Biochemist: The target is the septum formation inhibitor Maf from Selenomonas, possibly just one domain of it: MEKAVPRDKTKGQTKQYDKTGGYDQAEKDFNSLDLEEGSVKDRTGERGKIKTGRLRDGREVNVREGSMEGHPTLEIINSKNSRTKIRYSD

The starting nanobody, numbered sequentially, is: QVQLQESGGGLVQAGGSLRLSCAKSGRSSSIYDMGWFRQAPGKEREFVAAIDWDDGRTNYADSVKGRFTILRDKGMNTAYLQMNSLEPEDTAVYYCAAEVLLGTGHVPEEFWGQGTQVTVSS

Computed backbone of the complex, before any changes:
Amino acid sequence: MEKAVPRDKTKGQTKQYDKTGGYDQAEKDFNSLDLEEGSVKDRTGERGKIKTGRLRDGREVNVREGSMEGHPTLEIINSKNSRTKIRYSD
Amino acid sequence: QVQLQESGGGLVQAGGSLRLSCAKSGRSSSIYDMGWFRQAPGKEREFVAAIDWDDGRTNYADSVKGRFTILRDKGMNTAYLQMNSLEPEDTAVYYCAAEVLLGTGHVPEEFWGQGTQVTVSS
């Protein structure tokens, strides 16, 4: 049962959200973050475009066109065990 | 090093059921997603099912909806694929895959198992 998670090894808080607009919106949202100048890197991975960057407070962020779940994803890594993820449908 | 070990494949008659298992082992790391893909001879590998490791949300290919169920056991780092009402067109090599964030990585990476054969006879 997914609700019964006392044995979960993940310690932090992962917050997940859904939005629409596909990768175009995911990239817009990524670019709207308060990113440290010069921190953005682009590359192409197995499932499409990937951008990484760093918030001015030091947290790493990424946006990727594809994922195994199938949707573009924007992710902020809050700590070793805590993430914020947004999945973007069309 | 992350390793995925599949098990549970085999020969089954149409209408039958099989359960595949995939266990992740290796370096300390965070699983983001696990899922299953399959490849029949002469065809491209196709998505079958995936499960979000954190909240348990699932996604299925249209061809298997209602017949296949993906499940997870977070404590065992294991995903399962329950396959019911199997049809000859489900015959394929089934691959487990996982998106995993390694301790030194900035984005999750994909790791793949070696595959397990599922054969559905009419």

Structural biologist: Every structure and every effect on binding here comes from computation, not from experiment.

Biochemist: What does D33->E + G35->M + A50->P do to the nanobody?

Structural biologist: The predicted effect is neutral. The starting design has no reliable pose, whereas here CDR1's E33 forms salt bridges with target K85 and R87, and M35 rests against target M68. P50, in CDR2, makes no lasting contact. These plausible pairings bring no overall advantage, so the starting sequence remains our template.

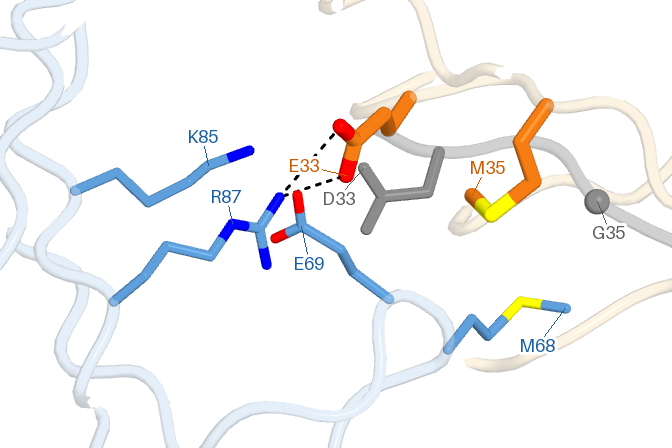
D33->E + G35->M near target M68, E69, K85 and R87, with old side chains gray, new ones orange and target residues blue. Dashes in these pictures mark polar contacts in a single prediction; the text counts only contacts that most of the models share.

Biochemist: How about D54->N in CDR2 + H106->L in CDR3?

Structural biologist: That gives a predicted loss. It removes a negative charge and swaps a polar ring for a hydrophobic side chain, but neither version docks convincingly, so no contact explains the result.

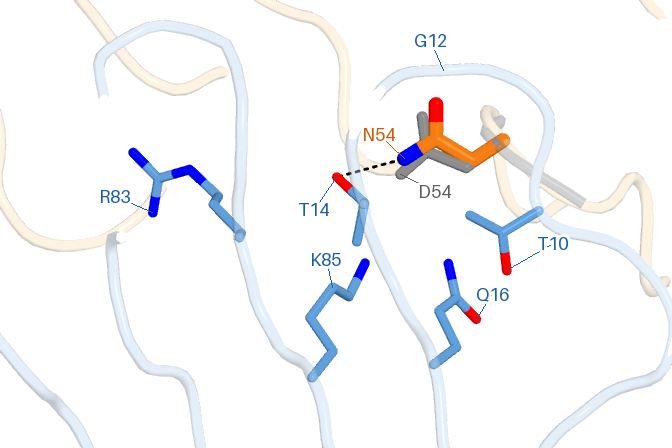
D54->N with target T14, Q16, R83 and K85.

Biochemist: And Y32->R in CDR1 + D54->N?

Structural biologist: The predicted effect is negative, again without a dependable pose. Both mutations make the binder more positive, which might suit a target rich in lysine and arginine poorly.

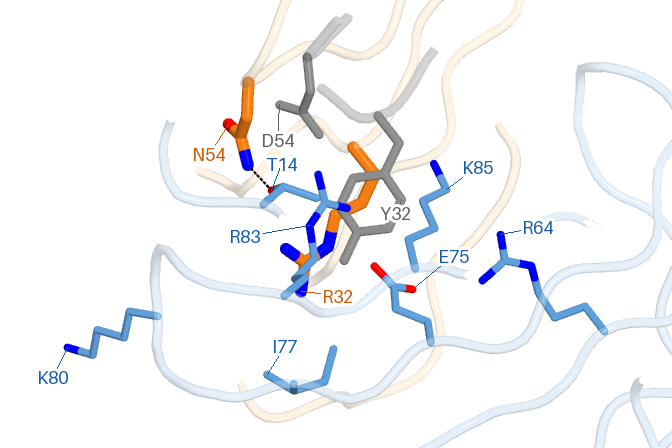
Y32->R + D54->N with target T14, E75, R83 and K85.

Biochemist: What about Y32->Q + D54->R + A98->P?

Structural biologist: It is a predicted loss. An acid becomes a base, and proline constrains the backbone at the start of CDR3. With the placement uncertain, I cannot say which matters.

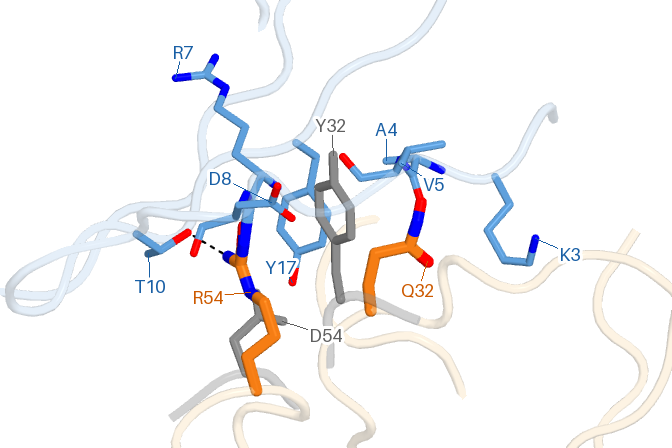
Y32->Q + D54->R near target R7, D8 and Y17, with the old binder laid onto the new pose.

Biochemist: Suppose both mutations are in CDR2, D54->N + R57->S?

Structural biologist: The predicted effect is negative. Dropping an acid and a base together preserves net charge, so overall charge cannot explain all these losses. There is still no trustworthy interface to inspect.

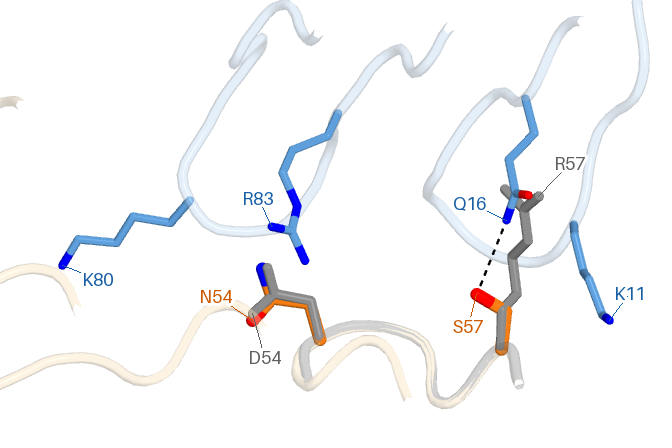
D54->N + R57->S near target K11, Q16, K80 and R83, with the old binder laid onto the new pose.

Biochemist: And D54->L + R57->A?

Structural biologist: Another predicted loss. Nonpolar replacements leave the pose unresolved too, so the cause is unclear and the template stays.

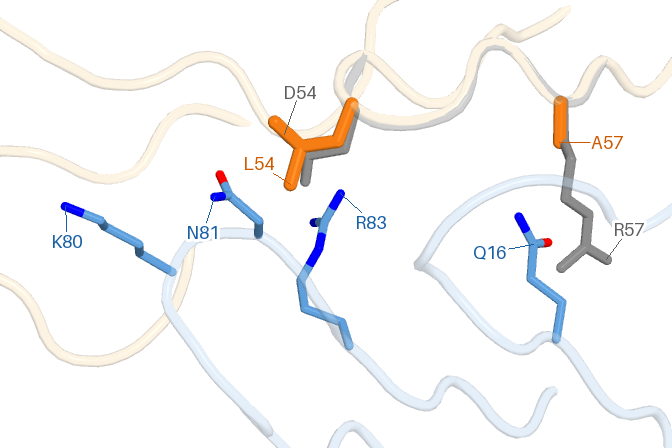
D54->L + R57->A near target Q16, K80, N81 and R83, with the old binder laid onto the new pose.

Biochemist: What happens with Y32->D + D55->E?

Structural biologist: A large predicted gain, and a defined pose emerges. Binder D32 forms a salt bridge with target R83 and a backbone hydrogen bond to target K85, while E55 in CDR2 hydrogen-bonds to target Q16. A small acid seems to suit this basic stretch of strand, despite the like charge of target E75 nearby. The mutations share the credit, and this becomes the template.

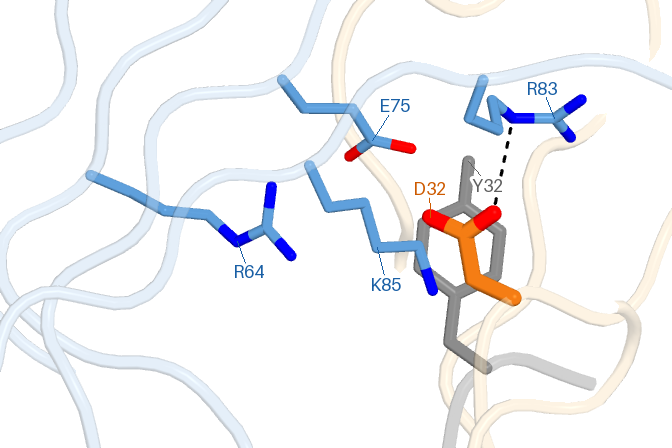
Y32->D with target R64, E75, R83 and K85.

Biochemist: From there, what does D32->Y + D54->L + A97->G do?

Structural biologist: The predicted effect is strongly negative. Binder Y32 lies against target E75 and R83 but cannot keep the salt bridge. L54 gives up aspartate's hydrogen bonds to target T14 and leans on target N81, while G97 in CDR3 only grazes target M68, which alanine packed against. Binder D33 also loses its salt bridge to target R87. Weaker charge pairing is a likely contributor.

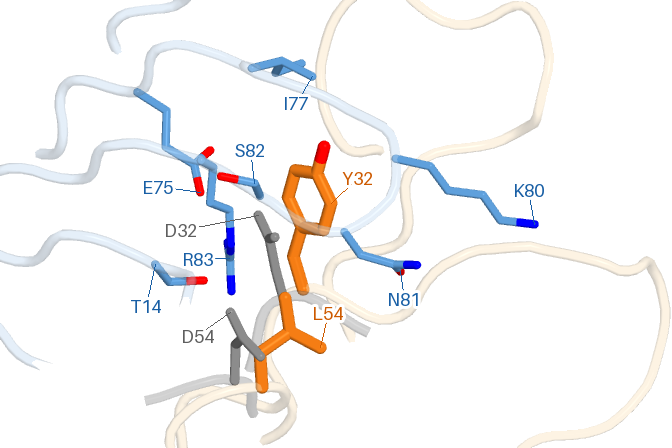
D32->Y + D54->L with target T14, E75, N81 and R83.

Biochemist: And D54->N + H106->T?

Structural biologist: This is a predicted gain, and the new template. Binder N54 moves from target T14 to hydrogen-bond with the backbone of target N81. T106 loses histidine's hydrogen bond to target E60 but still packs there and keeps its backbone bond to target N62. Binder V107 now reaches target I50, so the smaller threonine may let CDR3 settle, while E55 shifts toward target T14. D54->N also appeared in losing designs, so its value may depend on context.

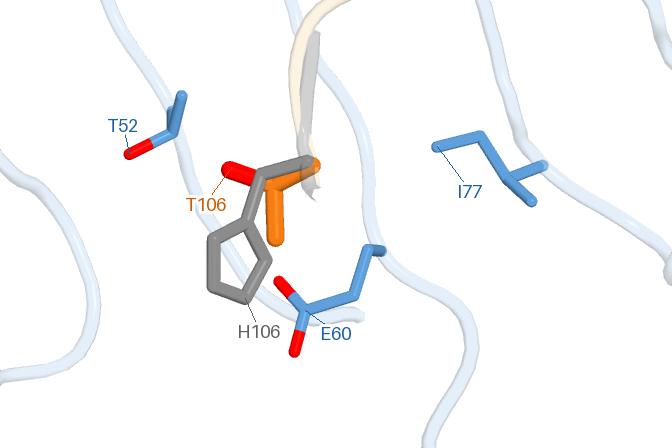
H106->T with target T52, E60 and I77.

Biochemist: How does G35->T + E55->Q + L101->V fare?

Structural biologist: It brings a large predicted loss. Binder T35, like glycine, only brushes target M68. Q55 keeps a hydrogen bond to the backbone of target Q16 and adds another at T14, but the shorter V101 in CDR3 leaves target I77 for R83. The salt bridge from binder D32 to target R83 also disappears. Losing that and the hydrophobic contact may outweigh the new bonding.

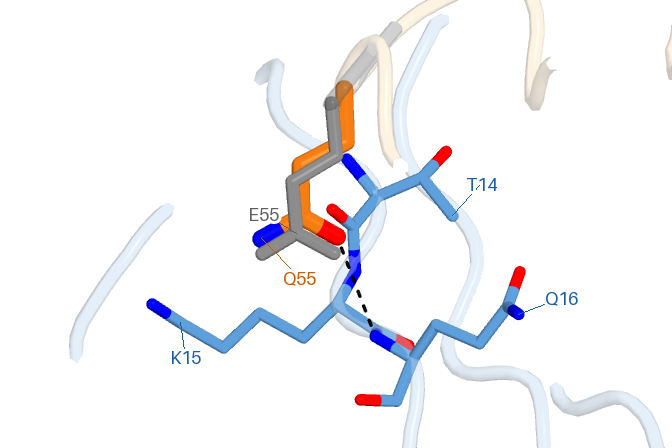
E55->Q with target T14, K15 and Q16.

Biochemist: What about S28->I in CDR1 + T104->G + E109->D in CDR3?

Structural biologist: The predicted effect is positive, and all three enter the template. None of these positions holds a steady target contact before or after, so the effect looks indirect, perhaps through loop shape. Framework F37 and F47 gain packing on target R47 and G70 respectively, and binder N59 bonds to the backbone of target E69. Some polar contacts go, including binder D52's salt bridge to target K85.

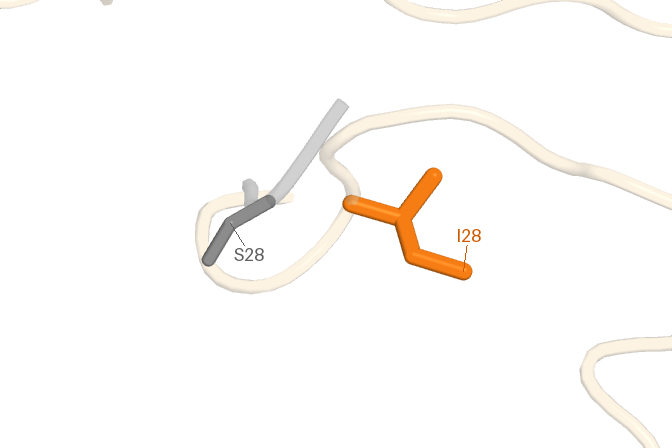
S28->I, with the old binder laid onto the new pose and no target residue close enough to draw.

Biochemist: And G35->T + D52->V?

Structural biologist: A predicted loss. Binder T35 now packs against target M68 and hydrogen-bonds to its backbone, but binder E99 loses its own bond to that backbone. In CDR2, V52 cannot replace aspartate's hydrogen bond to target Q16 and scarcely meets its polar surroundings. Binder L101 and V107 also slip off target I77 and I50, so the new contact appears to come at a wider cost.

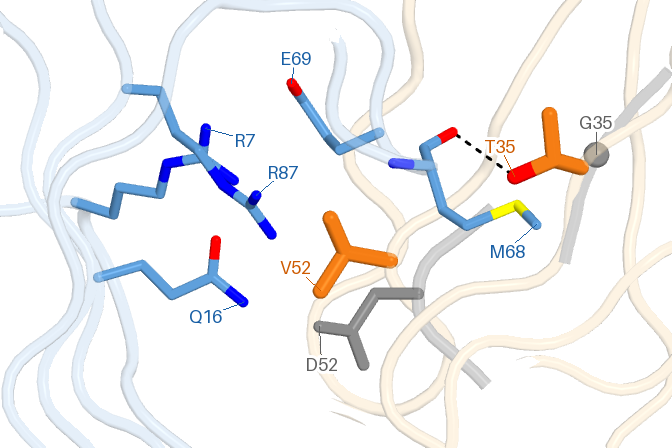
G35->T + D52->V with target R7, Q16, M68, E69 and R87.

Biochemist: What follows from D32->Y + D33->N + T106->P?

Structural biologist: The predicted effect is sharply negative. Binder Y32 hydrogen-bonds to target E75 but forfeits the salt bridges to target R83 and K85. N33 loses the one to target R87 and most of its contact with M68. P106 leaves target E60 and N62 for a backbone bond to R83. Neutralizing CDR1's acids probably hurts, though proline may also distort CDR3.

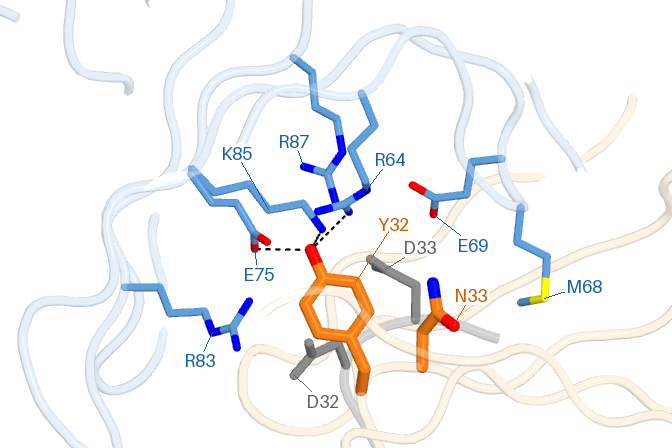
D32->Y + D33->N with target M68, E75, R83, K85 and R87.

Biochemist: And A50->K + E99->R?

Structural biologist: A large predicted loss, with no reliable pose left. In the template, binder A50 sits against target E69, while E99 pairs with target R64, packs on M68 and bonds to its backbone. Arginine would put a positive charge beside target R64, and lysine may be too long for alanine's space. Either could disrupt docking.

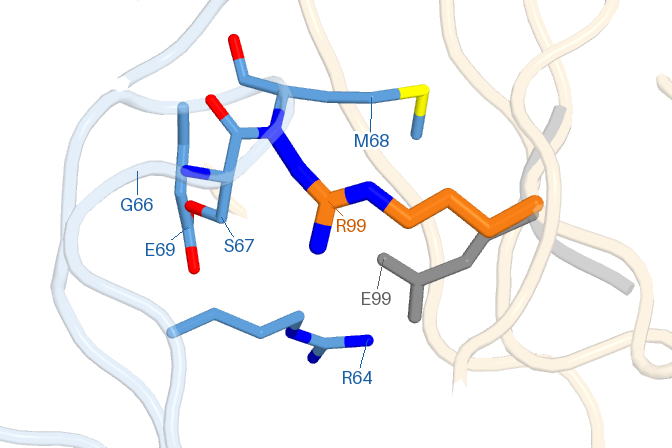
E99->R with target R64, S67, M68 and E69.

Biochemist: What does N59->H + A97->F do?

Structural biologist: Its predicted effect is strongly negative. Binder H59, in CDR2, trades the bond to target E69's backbone for one to target R87. F97 still contacts target M68, as alanine did. The bulkier side chains may shift the binder, because its D32 loses target K85, its R57 loses a salt bridge to target D18, and its F37 leaves target R47.

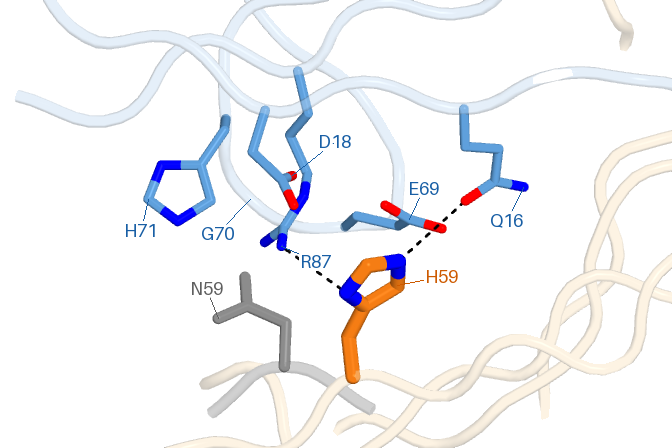
N59->H with target D18, E69, H71 and R87.

Biochemist: How about S30->R + T106->V + P108->N?

Structural biologist: That is a large predicted loss, and the pose becomes uncertain. Binder S30 lay at the fringe of target K80, where arginine could be repelled. T106 sat against target E60 and N62, and P108 against target R64. Removing threonine's hydroxyl and proline's rigidity might unsettle CDR3, but the causes cannot be separated.

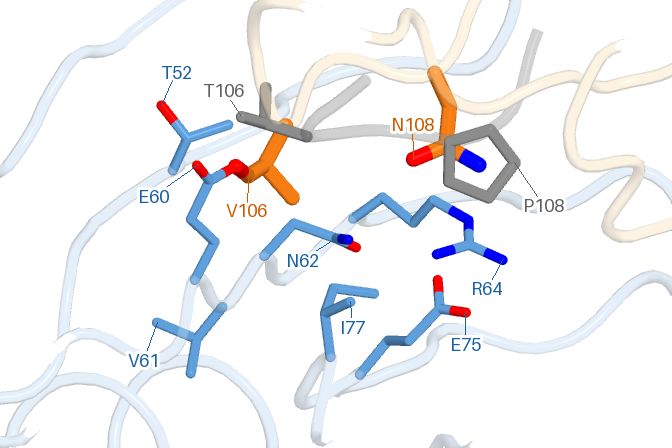
T106->V + P108->N with target E60, N62 and R64.

Biochemist: And G35->T + E99->D?

Structural biologist: The predicted loss is large. Binder T35 again packs on target M68 and bonds to its backbone. D99 keeps the charge and still touches M68, yet loses both that backbone bond and the salt bridge to target R64. Framework W112 also leaves target R47. Glutamate's extra reach seems important, although T35 may be competing for the same spot.

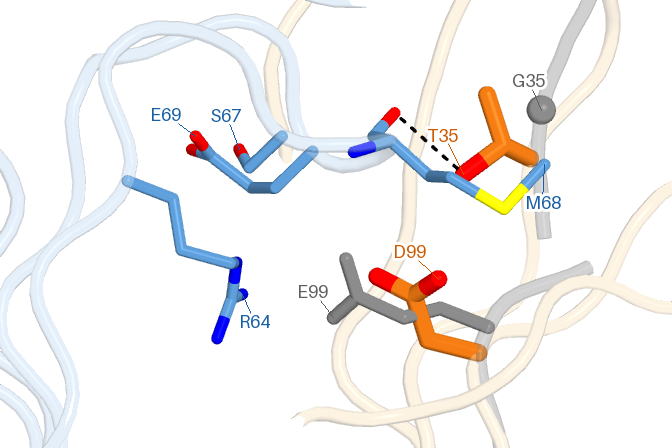
G35->T + E99->D with target R64, S67, M68 and E69.

Biochemist: What about E99->F + L101->W?

Structural biologist: The predicted effect is heavily negative, and no credible pose remains. Phenylalanine cannot reproduce binder E99's salt bridge to target R64 or its side-chain hydrogen bonding. Tryptophan may be too bulky where L101 fitted against target I77 and R83.

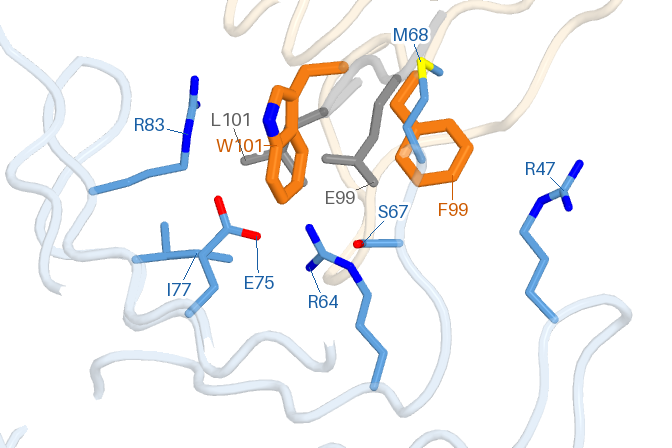
E99->F + L101->W with target R64, M68, I77 and R83.

Biochemist: Which design comes out best overall?

Structural biologist: The template carrying S28->I + Y32->D + D54->N + D55->E + T104->G + H106->T + E109->D. It has a confidently modelled interface and a large predicted gain over the start.

Its sequence is: QVQLQESGGGLVQAGGSLRLSCAKSGRISSIDDMGWFRQAPGKEREFVAAIDWNEGRTNYADSVKGRFTILRDKGMNTAYLQMNSLEPEDTAVYYCAAEVLLGGGTVPDEFWGQGTQVTVSS

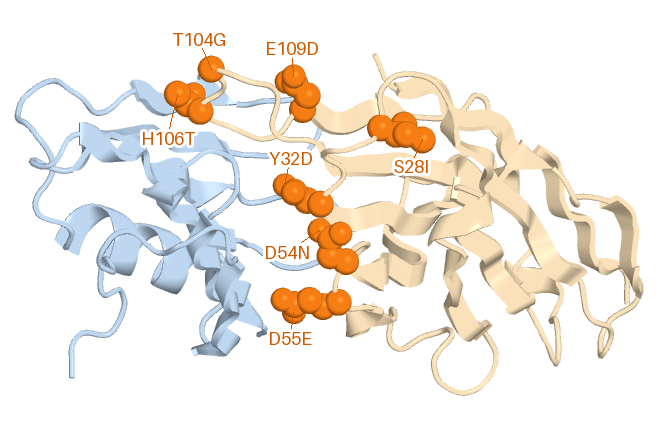
The whole final complex, with the target pale blue, the binder pale orange and side chains that differ from the start as orange spheres.

Biochemist: So what does this target want from a binder?

Structural biologist: The predictions favor acids placed to meet its basic residues: binder D32 at target R83 and K85, D33 at R87, the longer E99 at R64, and E110 at R47. In CDR2 they favor polar partners, with binder D52 at target Q16, R57 at D18 and N59 at the backbone of E69.

They also favor closely fitted packing. Binder F37, F47 and W112, with the small A50 and A97, cover target R47 and the M68 to G70 loop. In CDR3, binder L101 meets target I77, T106 meets E60 and N62, V107 meets I50, and P108 meets R64.

They disfavor designs that neutralize binder positions 32 and 33, replace E99, put threonine at 35, or add bulk at 50, 97 or 101. Because these mutations come in combinations, each preference is an inference, but a new contact is generally not predicted to pay when existing salt bridges and packing are lost with it.